User: The target is a tail fiber assembly protein from Pseudomonas.

Target sequence: MSEYKPAYSYFTNPDDGQVYAYDAEQLDLGCGADMVPLTGKKLEAFLNPKPTQAQVRAWNEAEQVFRNDEASKIMTPLLVSLQLGDATEEETAKAKAWQALCRALQTVDLTAQSPAWPDKPDI

Starting minibinder sequence: GKLYHLELNPSNVNFDDRKHEIKAPLYVGDEKIEVEVKIDKYGVYQIKFPDGEIERGPTYRNYIIEFYRD

Co-folded model of the target and the binder:
Amino acid sequence: MSEYKPAYSYFTNPDDGQVYAYDAEQLDLGCGADMVPLTGKKLEAFLNPKPTQAQVRAWNEAEQVFRNDEASKIMTPLLVSLQLGDATEEETAKAKAWQALCRALQTVDLTAQSPAWPDKPDI
Amino acid sequence: GKLYHLELNPSNVNFDDRKHEIKAPLYVGDEKIEVEVKIDKYGVYQIKFPDGEIERGPTYRNYIIEFYRD
Repeated sequence: MSEYKPAYSYFTNPDDGQVYAYDAEQLDLGCGADMVPLTGKKLEAFLNPKPTQAQVRAWNEAEQVFRNDEASKIMTPLLVSLQLGDATEEETAKAKAWQALCRALQTVDLTAQSPAWPDKPDI
Repeated sequence: GKLYHLELNPSNVNFDDRKHEIKAPLYVGDEKIEVEVKIDKYGVYQIKFPDGEIERGPTYRNYIIEFYRD
């Protein structure tokens, strides 16, 4: 099991109820000395809230935009070749495959925590 | 892949400013890499490595970003 050192030590300040975090240099200077350490299960709960629906949707929308943009960058020069009548059979097949991806992206349930993202074409 | 772990200081992070890049230590095994982090109020992040590579994704955890990378 890989164990990582935390970057910070966490504290709750009783004066304002807020969470503060200090690195080793700040601890050496006395930061947090008059506060309550936040450790164990309380720290885990603070750091690991349940995701909100807004968070899930925001990521899924960003991922959809990213995947559409990737496909568009690939397709743009191919579409120029098709429009000019210069596209090879390979270019035509590639454009069709990436367009199929774009169509599939539109059907992804953006509210799901584990959306079914379509696979990228091999070509 | 290797597990990468990053903690943001809750006292110093403004999640409403998506243009703000925060320098933060990224831990992998026993090593520490200083990276630049952009993160919004929904936990959508971008981490910029010193060589210019980008890691992006969601975190639903407060101030913690973890991911696997080769």

Reply: Nothing here is measured: all structures and effects on binding are computed predictions.

User: If we mutate the binder from N to V at position 9 and Y to N at position 42, do we lose affinity?

Reply: Yes, predicted affinity falls, so the starting design remains the reference, our best so far. Its N9 touches target Y8 and A21 and hydrogen-bonds to the A21 backbone, while its Y42 lies against target A54, Q55 and A58. The variant cannot be placed reliably, so the cost of each mutation is unclear.

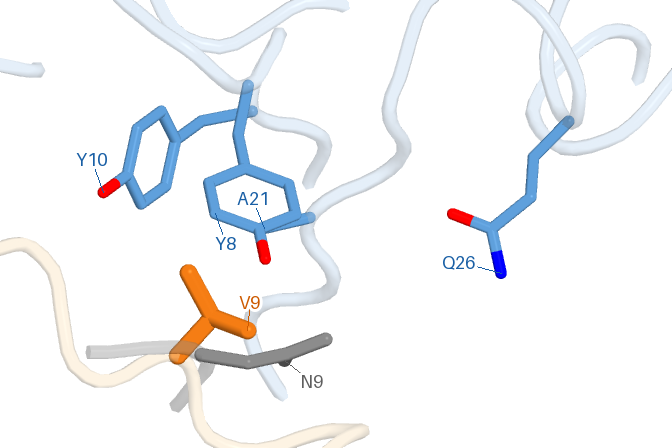
N to V at position 9, with the old side chain gray, the new one orange, and target Y8, Y10, A21 and Q26 blue. Each close-up shows one of several predicted models, with close polar atoms joined by dashes; only those that persist from model to model count as bonds in the text.

User: Is the binder worse than the reference after V to I at position 44 and R to A at position 61?

Reply: Yes, it is predicted to bind worse, and the reference stands. Binder V44 contacts target W59, and binder R61 hydrogen-bonds to target N48. Alanine has no side chain capable of that bond, a possible cause, though the variant's placement is uncertain.

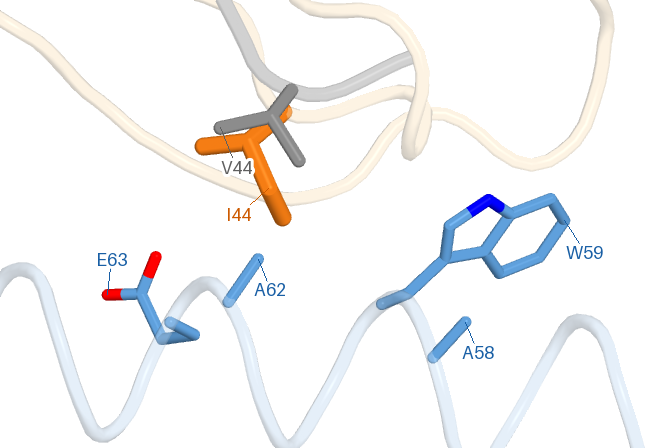
V to I at position 44, beside target A58, W59, A62 and E63.

User: Would you expect H to Q at position 5 and E to D at position 7 to destabilise the complex?

Reply: Yes, the complex is likely destabilised, so neither is kept. Binder H5 touches target Y4, while binder E7 hydrogen-bonds to target Y10 and the A7 backbone. Without a dependable structure for the variant, the contacts cannot explain the loss.

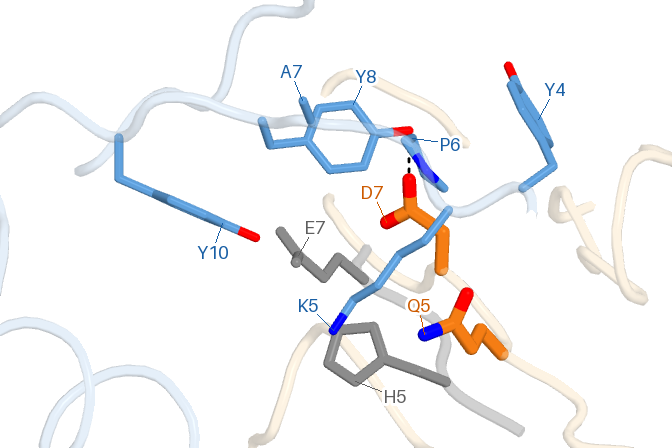
H to Q at position 5 and E to D at position 7, near target Y4, A7, Y8 and Y10.

User: Rate this set for binding: V to I at position 44, P to F at position 58, Y to N at position 60 and N to P at position 62.

Reply: Beneficial, the predictions say, and this becomes the reference. Binder I44 and F58 still touch target W59, with the first adding target A58 and the second A62 and E63. Binder N60 gains a hydrogen bond to the target's P49 backbone, while P62 gives up those to target F46 and L47. Fuller hydrophobic coverage of the W59 helix may outweigh that loss, but no single mutation can take the credit.

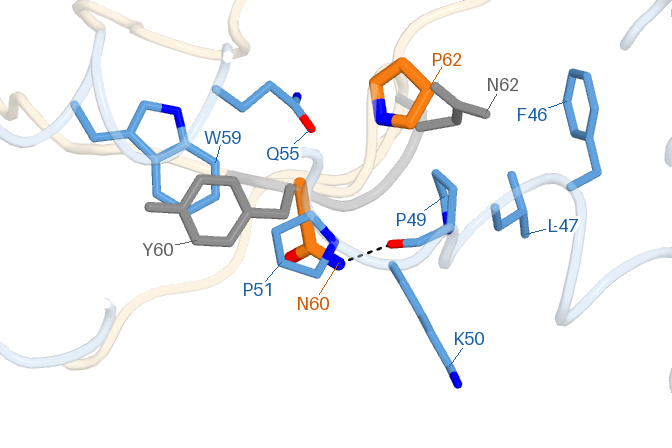
Y to N at position 60 and N to P at position 62, with target F46, L47, P49 and W59.

User: Do E to G at position 7 and N to K at position 9 cost us affinity?

Reply: Yes, modelled affinity drops, and both are discarded. Binder E7 and N9 hydrogen-bond to the target backbone at A7 and A21. In the variant the binder shifts, G7 only grazes target Y8, and K9 meets target Q26 instead. Losing both footholds plausibly loosens this edge.

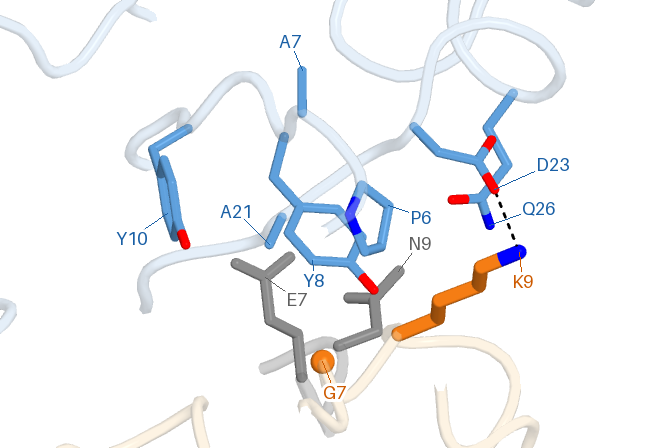
E to G at position 7 and N to K at position 9, near target A7, Y8, A21 and Q26.

User: With F to I at position 58 and P to E at position 62, is binding worse than the reference's?

Reply: Yes, computed binding is worse, so the reference holds. Binder F58 covers target W59, A62 and E63, and binder P62 rests on target P49. A smaller side chain and a charged one may suit these spots less well, but no trustworthy structure emerges.

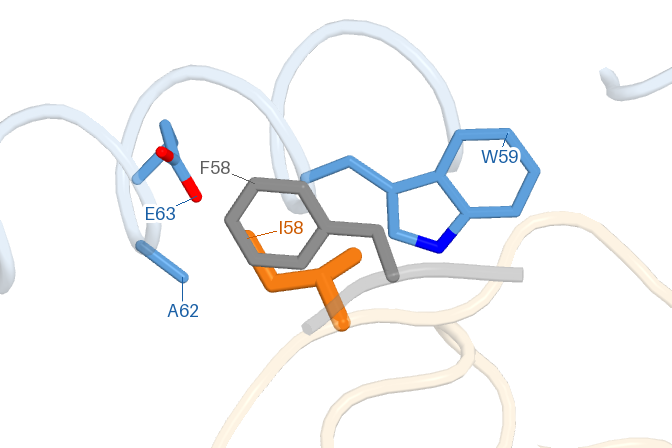
F to I at position 58, facing target W59, A62 and E63.

User: Should N to V at position 9 and Y to F at position 63 destabilise the complex?

Reply: No, it is predicted to be stabilised, making this the new reference. Binder V9 stays against target Y8 and A21 despite losing a hydrogen bond. Binder Y63 touches only target F46, whereas F63 also reaches Y10 and V19. Dropping the hydroxyl may let the ring settle into this hydrophobic patch, though the two mutations are not separated.

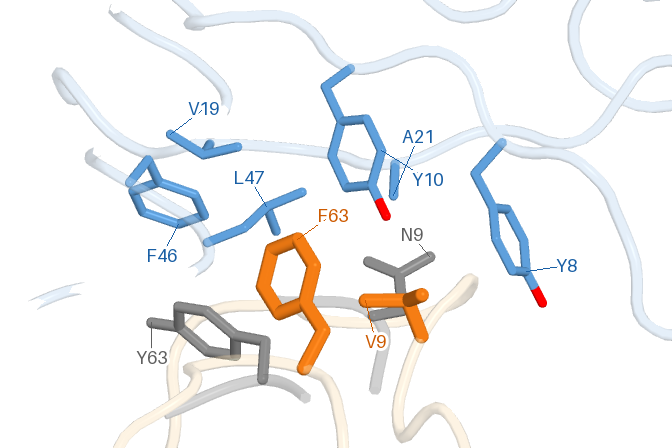
N to V at position 9 and Y to F at position 63, among target Y8, Y10, V19, A21 and F46.

User: How do you rate E to Q at position 7 with I to Y at position 44?

Reply: Very harmful to predicted binding; the reference stays. Binder E7 touches target Y8, and binder I44 fits against target A58, W59 and A62. Tyrosine may be too bulky there, although the variant has no reliable bound arrangement to confirm it.

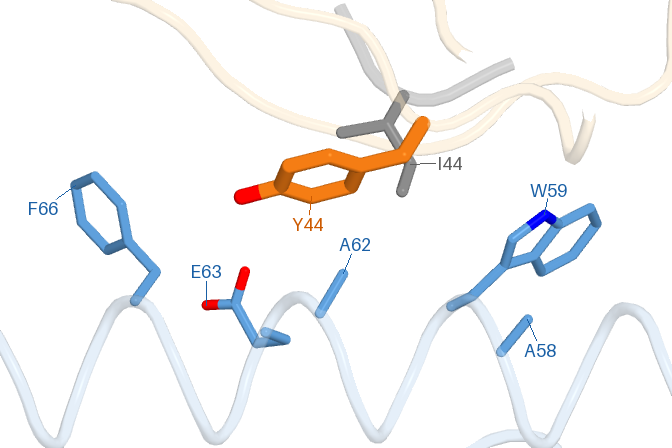
I to Y at position 44, beside target A58, W59 and A62.

User: If we make H to P at position 5 and R to S at position 61, does affinity fall?

Reply: Yes, expected affinity falls sharply, and neither carries forward. Binder H5 contacts target K5, and binder R61 hydrogen-bonds to target N48 and the L47 backbone. Proline could disrupt the binder's first strand and serine may be too short for those bonds, but how the variant sits is unresolved.

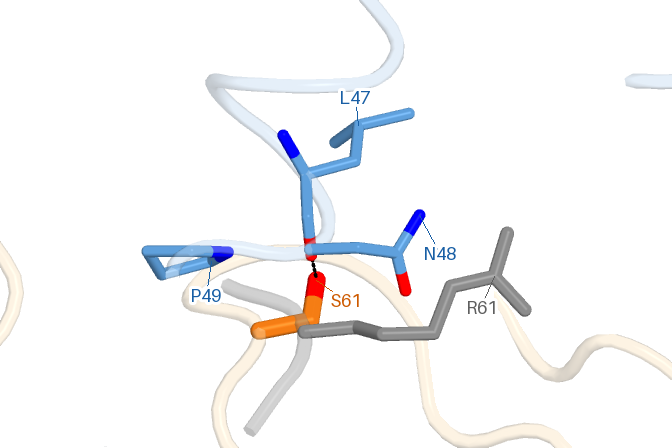
R to S at position 61, near target L47, N48 and P49.

User: Does T to S at position 59 give a worse binder than the reference?

Reply: No, predicted binding is about the same, and the reference keeps T59. That residue only brushes target Q55 and W59, and serine still skims W59. A backbone hydrogen bond between binder Y42 and target Q55 disappears, but the missing methyl seems to matter little.

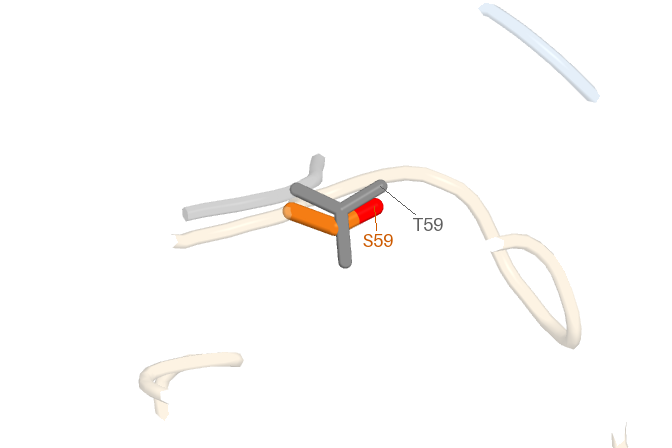
T to S at position 59, with no target residue close enough to draw.

User: Would you expect a less stable complex from V to N at position 9, Q to E at position 46, P to I at position 62 and F to Y at position 63?

Reply: Yes, it is likely less stable, so the reference is unchanged. Binder Y63 scarcely reaches target Y10, giving up F63's packing on target Y10, V19 and F46, and binder N9 loses target A21. These losses seem to outweigh a new backbone hydrogen bond between binder I62 and target L47. Binder position 46 makes no lasting contact either way.

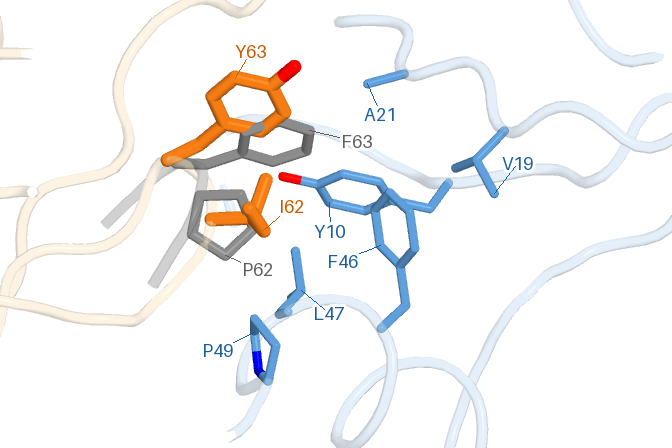
P to I at position 62 and F to Y at position 63, with target Y10, V19, F46 and L47.

User: Rate P to I at position 10, N to E at position 14, R to M at position 61 and F to W at position 63.

Reply: Strongly harmful, by prediction, and none is adopted. Binder position 10 loses target Y8, and position 14 its faint contact with target Q18. Binder M61 touches target L47 but lacks arginine's hydrogen bonds. Binder W63 keeps phenylalanine's partners and adds target Y20, yet that wider reach does not rescue the set.

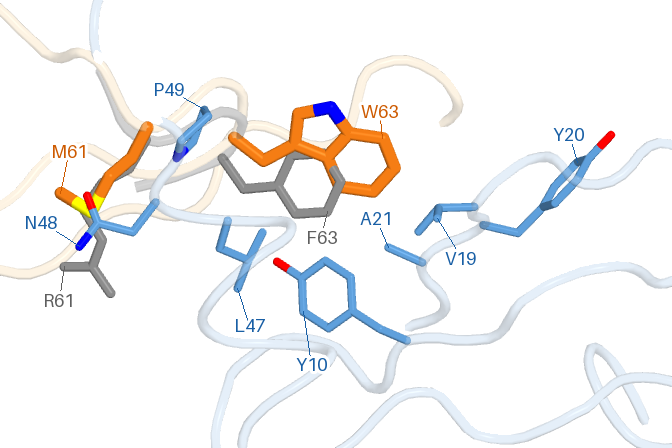
R to M at position 61 and F to W at position 63, near target Y10, V19, Y20, L47 and N48.

User: Do we lose affinity with F to I at position 58 and P to S at position 62?

Reply: Yes, computed affinity falls steeply, leaving the reference in place. Binder F58 lies on target W59, and binder P62 against target F46, L47 and P49. Both patches may lose packing, though the variant's position is too uncertain to tell.

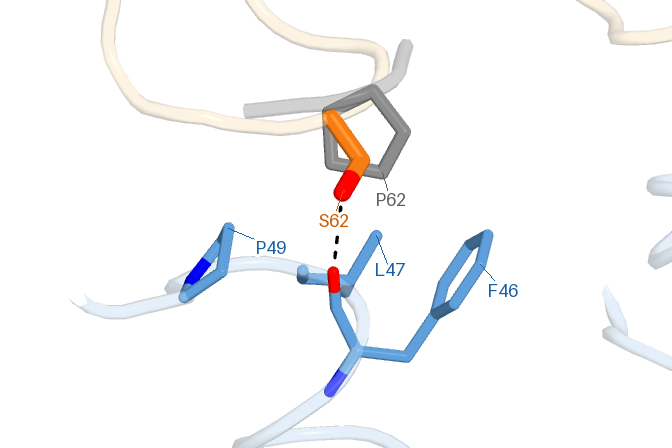
P to S at position 62, beside target F46, L47 and P49.

User: Is the binder worse than the reference after E to D at position 7 and P to N at position 62?

Reply: No, it is predicted to bind better and becomes the reference. Binder D7 touches target Y8 as E7 does. The restored N62 hydrogen-bonds to the backbones of target F46 and L47, although binder R61 loses its bond to L47. Unlike proline, asparagine can donate hydrogen bonds from both backbone and side chain, which may contribute to the pair's gain.

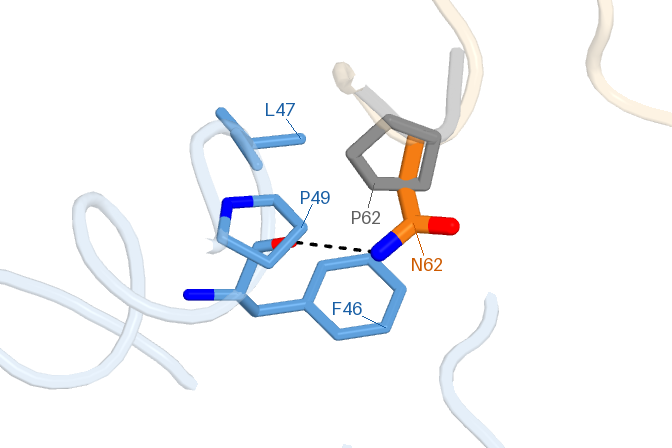
P to N at position 62, beside target F46, L47 and P49.

User: Would D to S at position 30, I to F at position 44, F to Y at position 58 and R to M at position 61 destabilise the complex?

Reply: Yes, severe destabilisation is expected, so the reference stands. Binder D30 hydrogen-bonds to target S2 and E3, and binder R61 to target N48, while binder I44 and F58 both contact target W59. Lost bonds or crowding could be responsible, but there is no credible structure to decide.

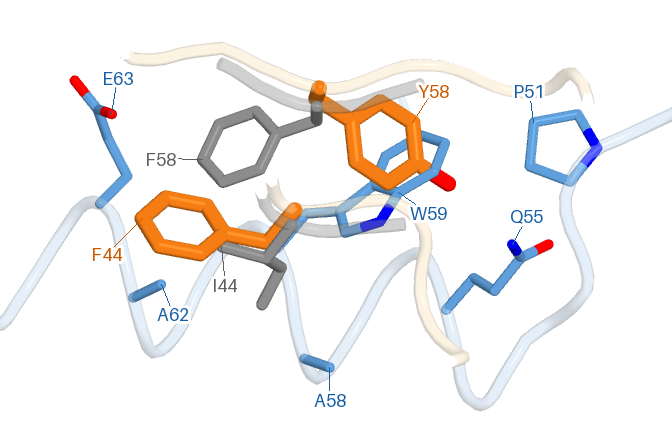
I to F at position 44 and F to Y at position 58, overlaid on the reference's pose near target A58, W59, A62 and E63.

User: Rate H to Q at position 5 on its own.

Reply: Beneficial for predicted binding, and it joins the reference. Binder Q5 touches target K5 just as histidine does. Elsewhere, binder D7 gains a hydrogen bond to target Y8, and binder I64 trades target L47 for K5, so the benefit may be indirect. Q5 with D7 fares worse in the starting design, suggesting that their value depends on the surrounding interface.

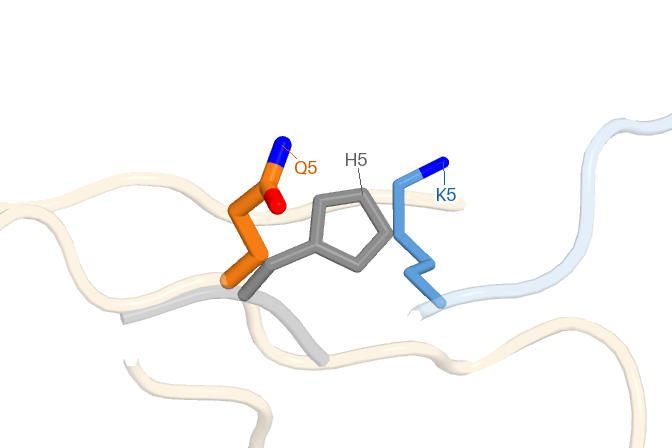
H to Q at position 5, next to target K5.

User: If we make D to Y at position 7, K to H at position 32, I to L at position 44 and R to Q at position 61, do we lose affinity?

Reply: Yes, predicted affinity falls a long way, and the reference is retained. Binder Y7 and L44 add packing on target P6 and A62, respectively. However, the binder loses D7's hydrogen bond to target Y8, K32's salt bridge to target E3, R61's bond to target N48 and D30's bonds to target S2 and E3. Extra packing apparently cannot replace these polar links.

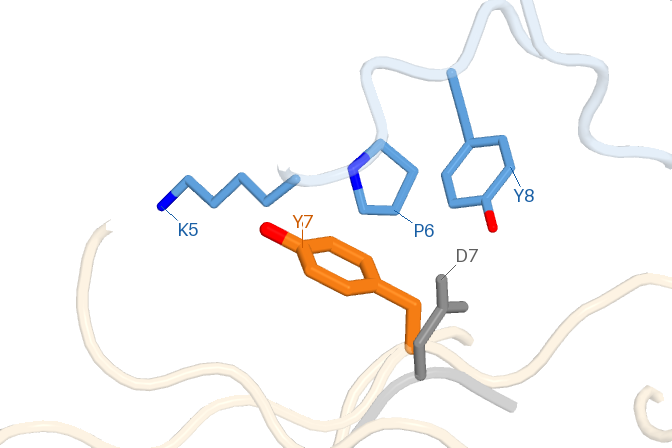
D to Y at position 7, near target K5, P6 and Y8.

User: Which design is best overall, and what does this target want from a binder?

Reply: The best is the reference that adds H to Q at position 5: GKLYQLDLVPSNVNFDDRKHEIKAPLYVGDEKIEVEVKIDKYGIYQIKFPDGEIERGFTNRNFIIEFYRD

It also carries D7, V9, I44, F58, N60 and F63, with N62 restored. Its predicted binding is far better than the starting design's, and its interface is modelled with confidence.

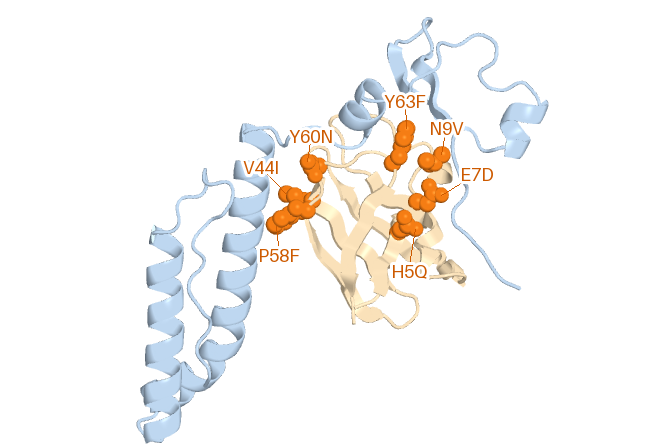
The whole final complex, with the target pale blue, the binder pale orange and side chains that differ from the start as orange spheres.

The predictions favor hydrophobic packing in two places. Along the target's W59 helix, they prefer aromatic Y42, branched I44 and aromatic F58 on the binder, flanked by R56's salt bridge to target E63. At the target's Y10, V19 and F46 patch, they prefer phenylalanine at binder position 63, with small V9 against target Y8 and A21.

Elsewhere they favor polar side chains. Binder N60, R61 and N62 hydrogen-bond along target F46 to P49, binder D30 and K32 hold target S2 and E3, and binder Q5 and D7 meet target K5 and Y8.

They discourage replacing binder R61, since every variant lacking it fares worse. Other choices to avoid include proline at 5, aromatics or leucine at 44, isoleucine or tyrosine at 58, and tyrosine or tryptophan at 63, though each warning rests on mutations made in combination.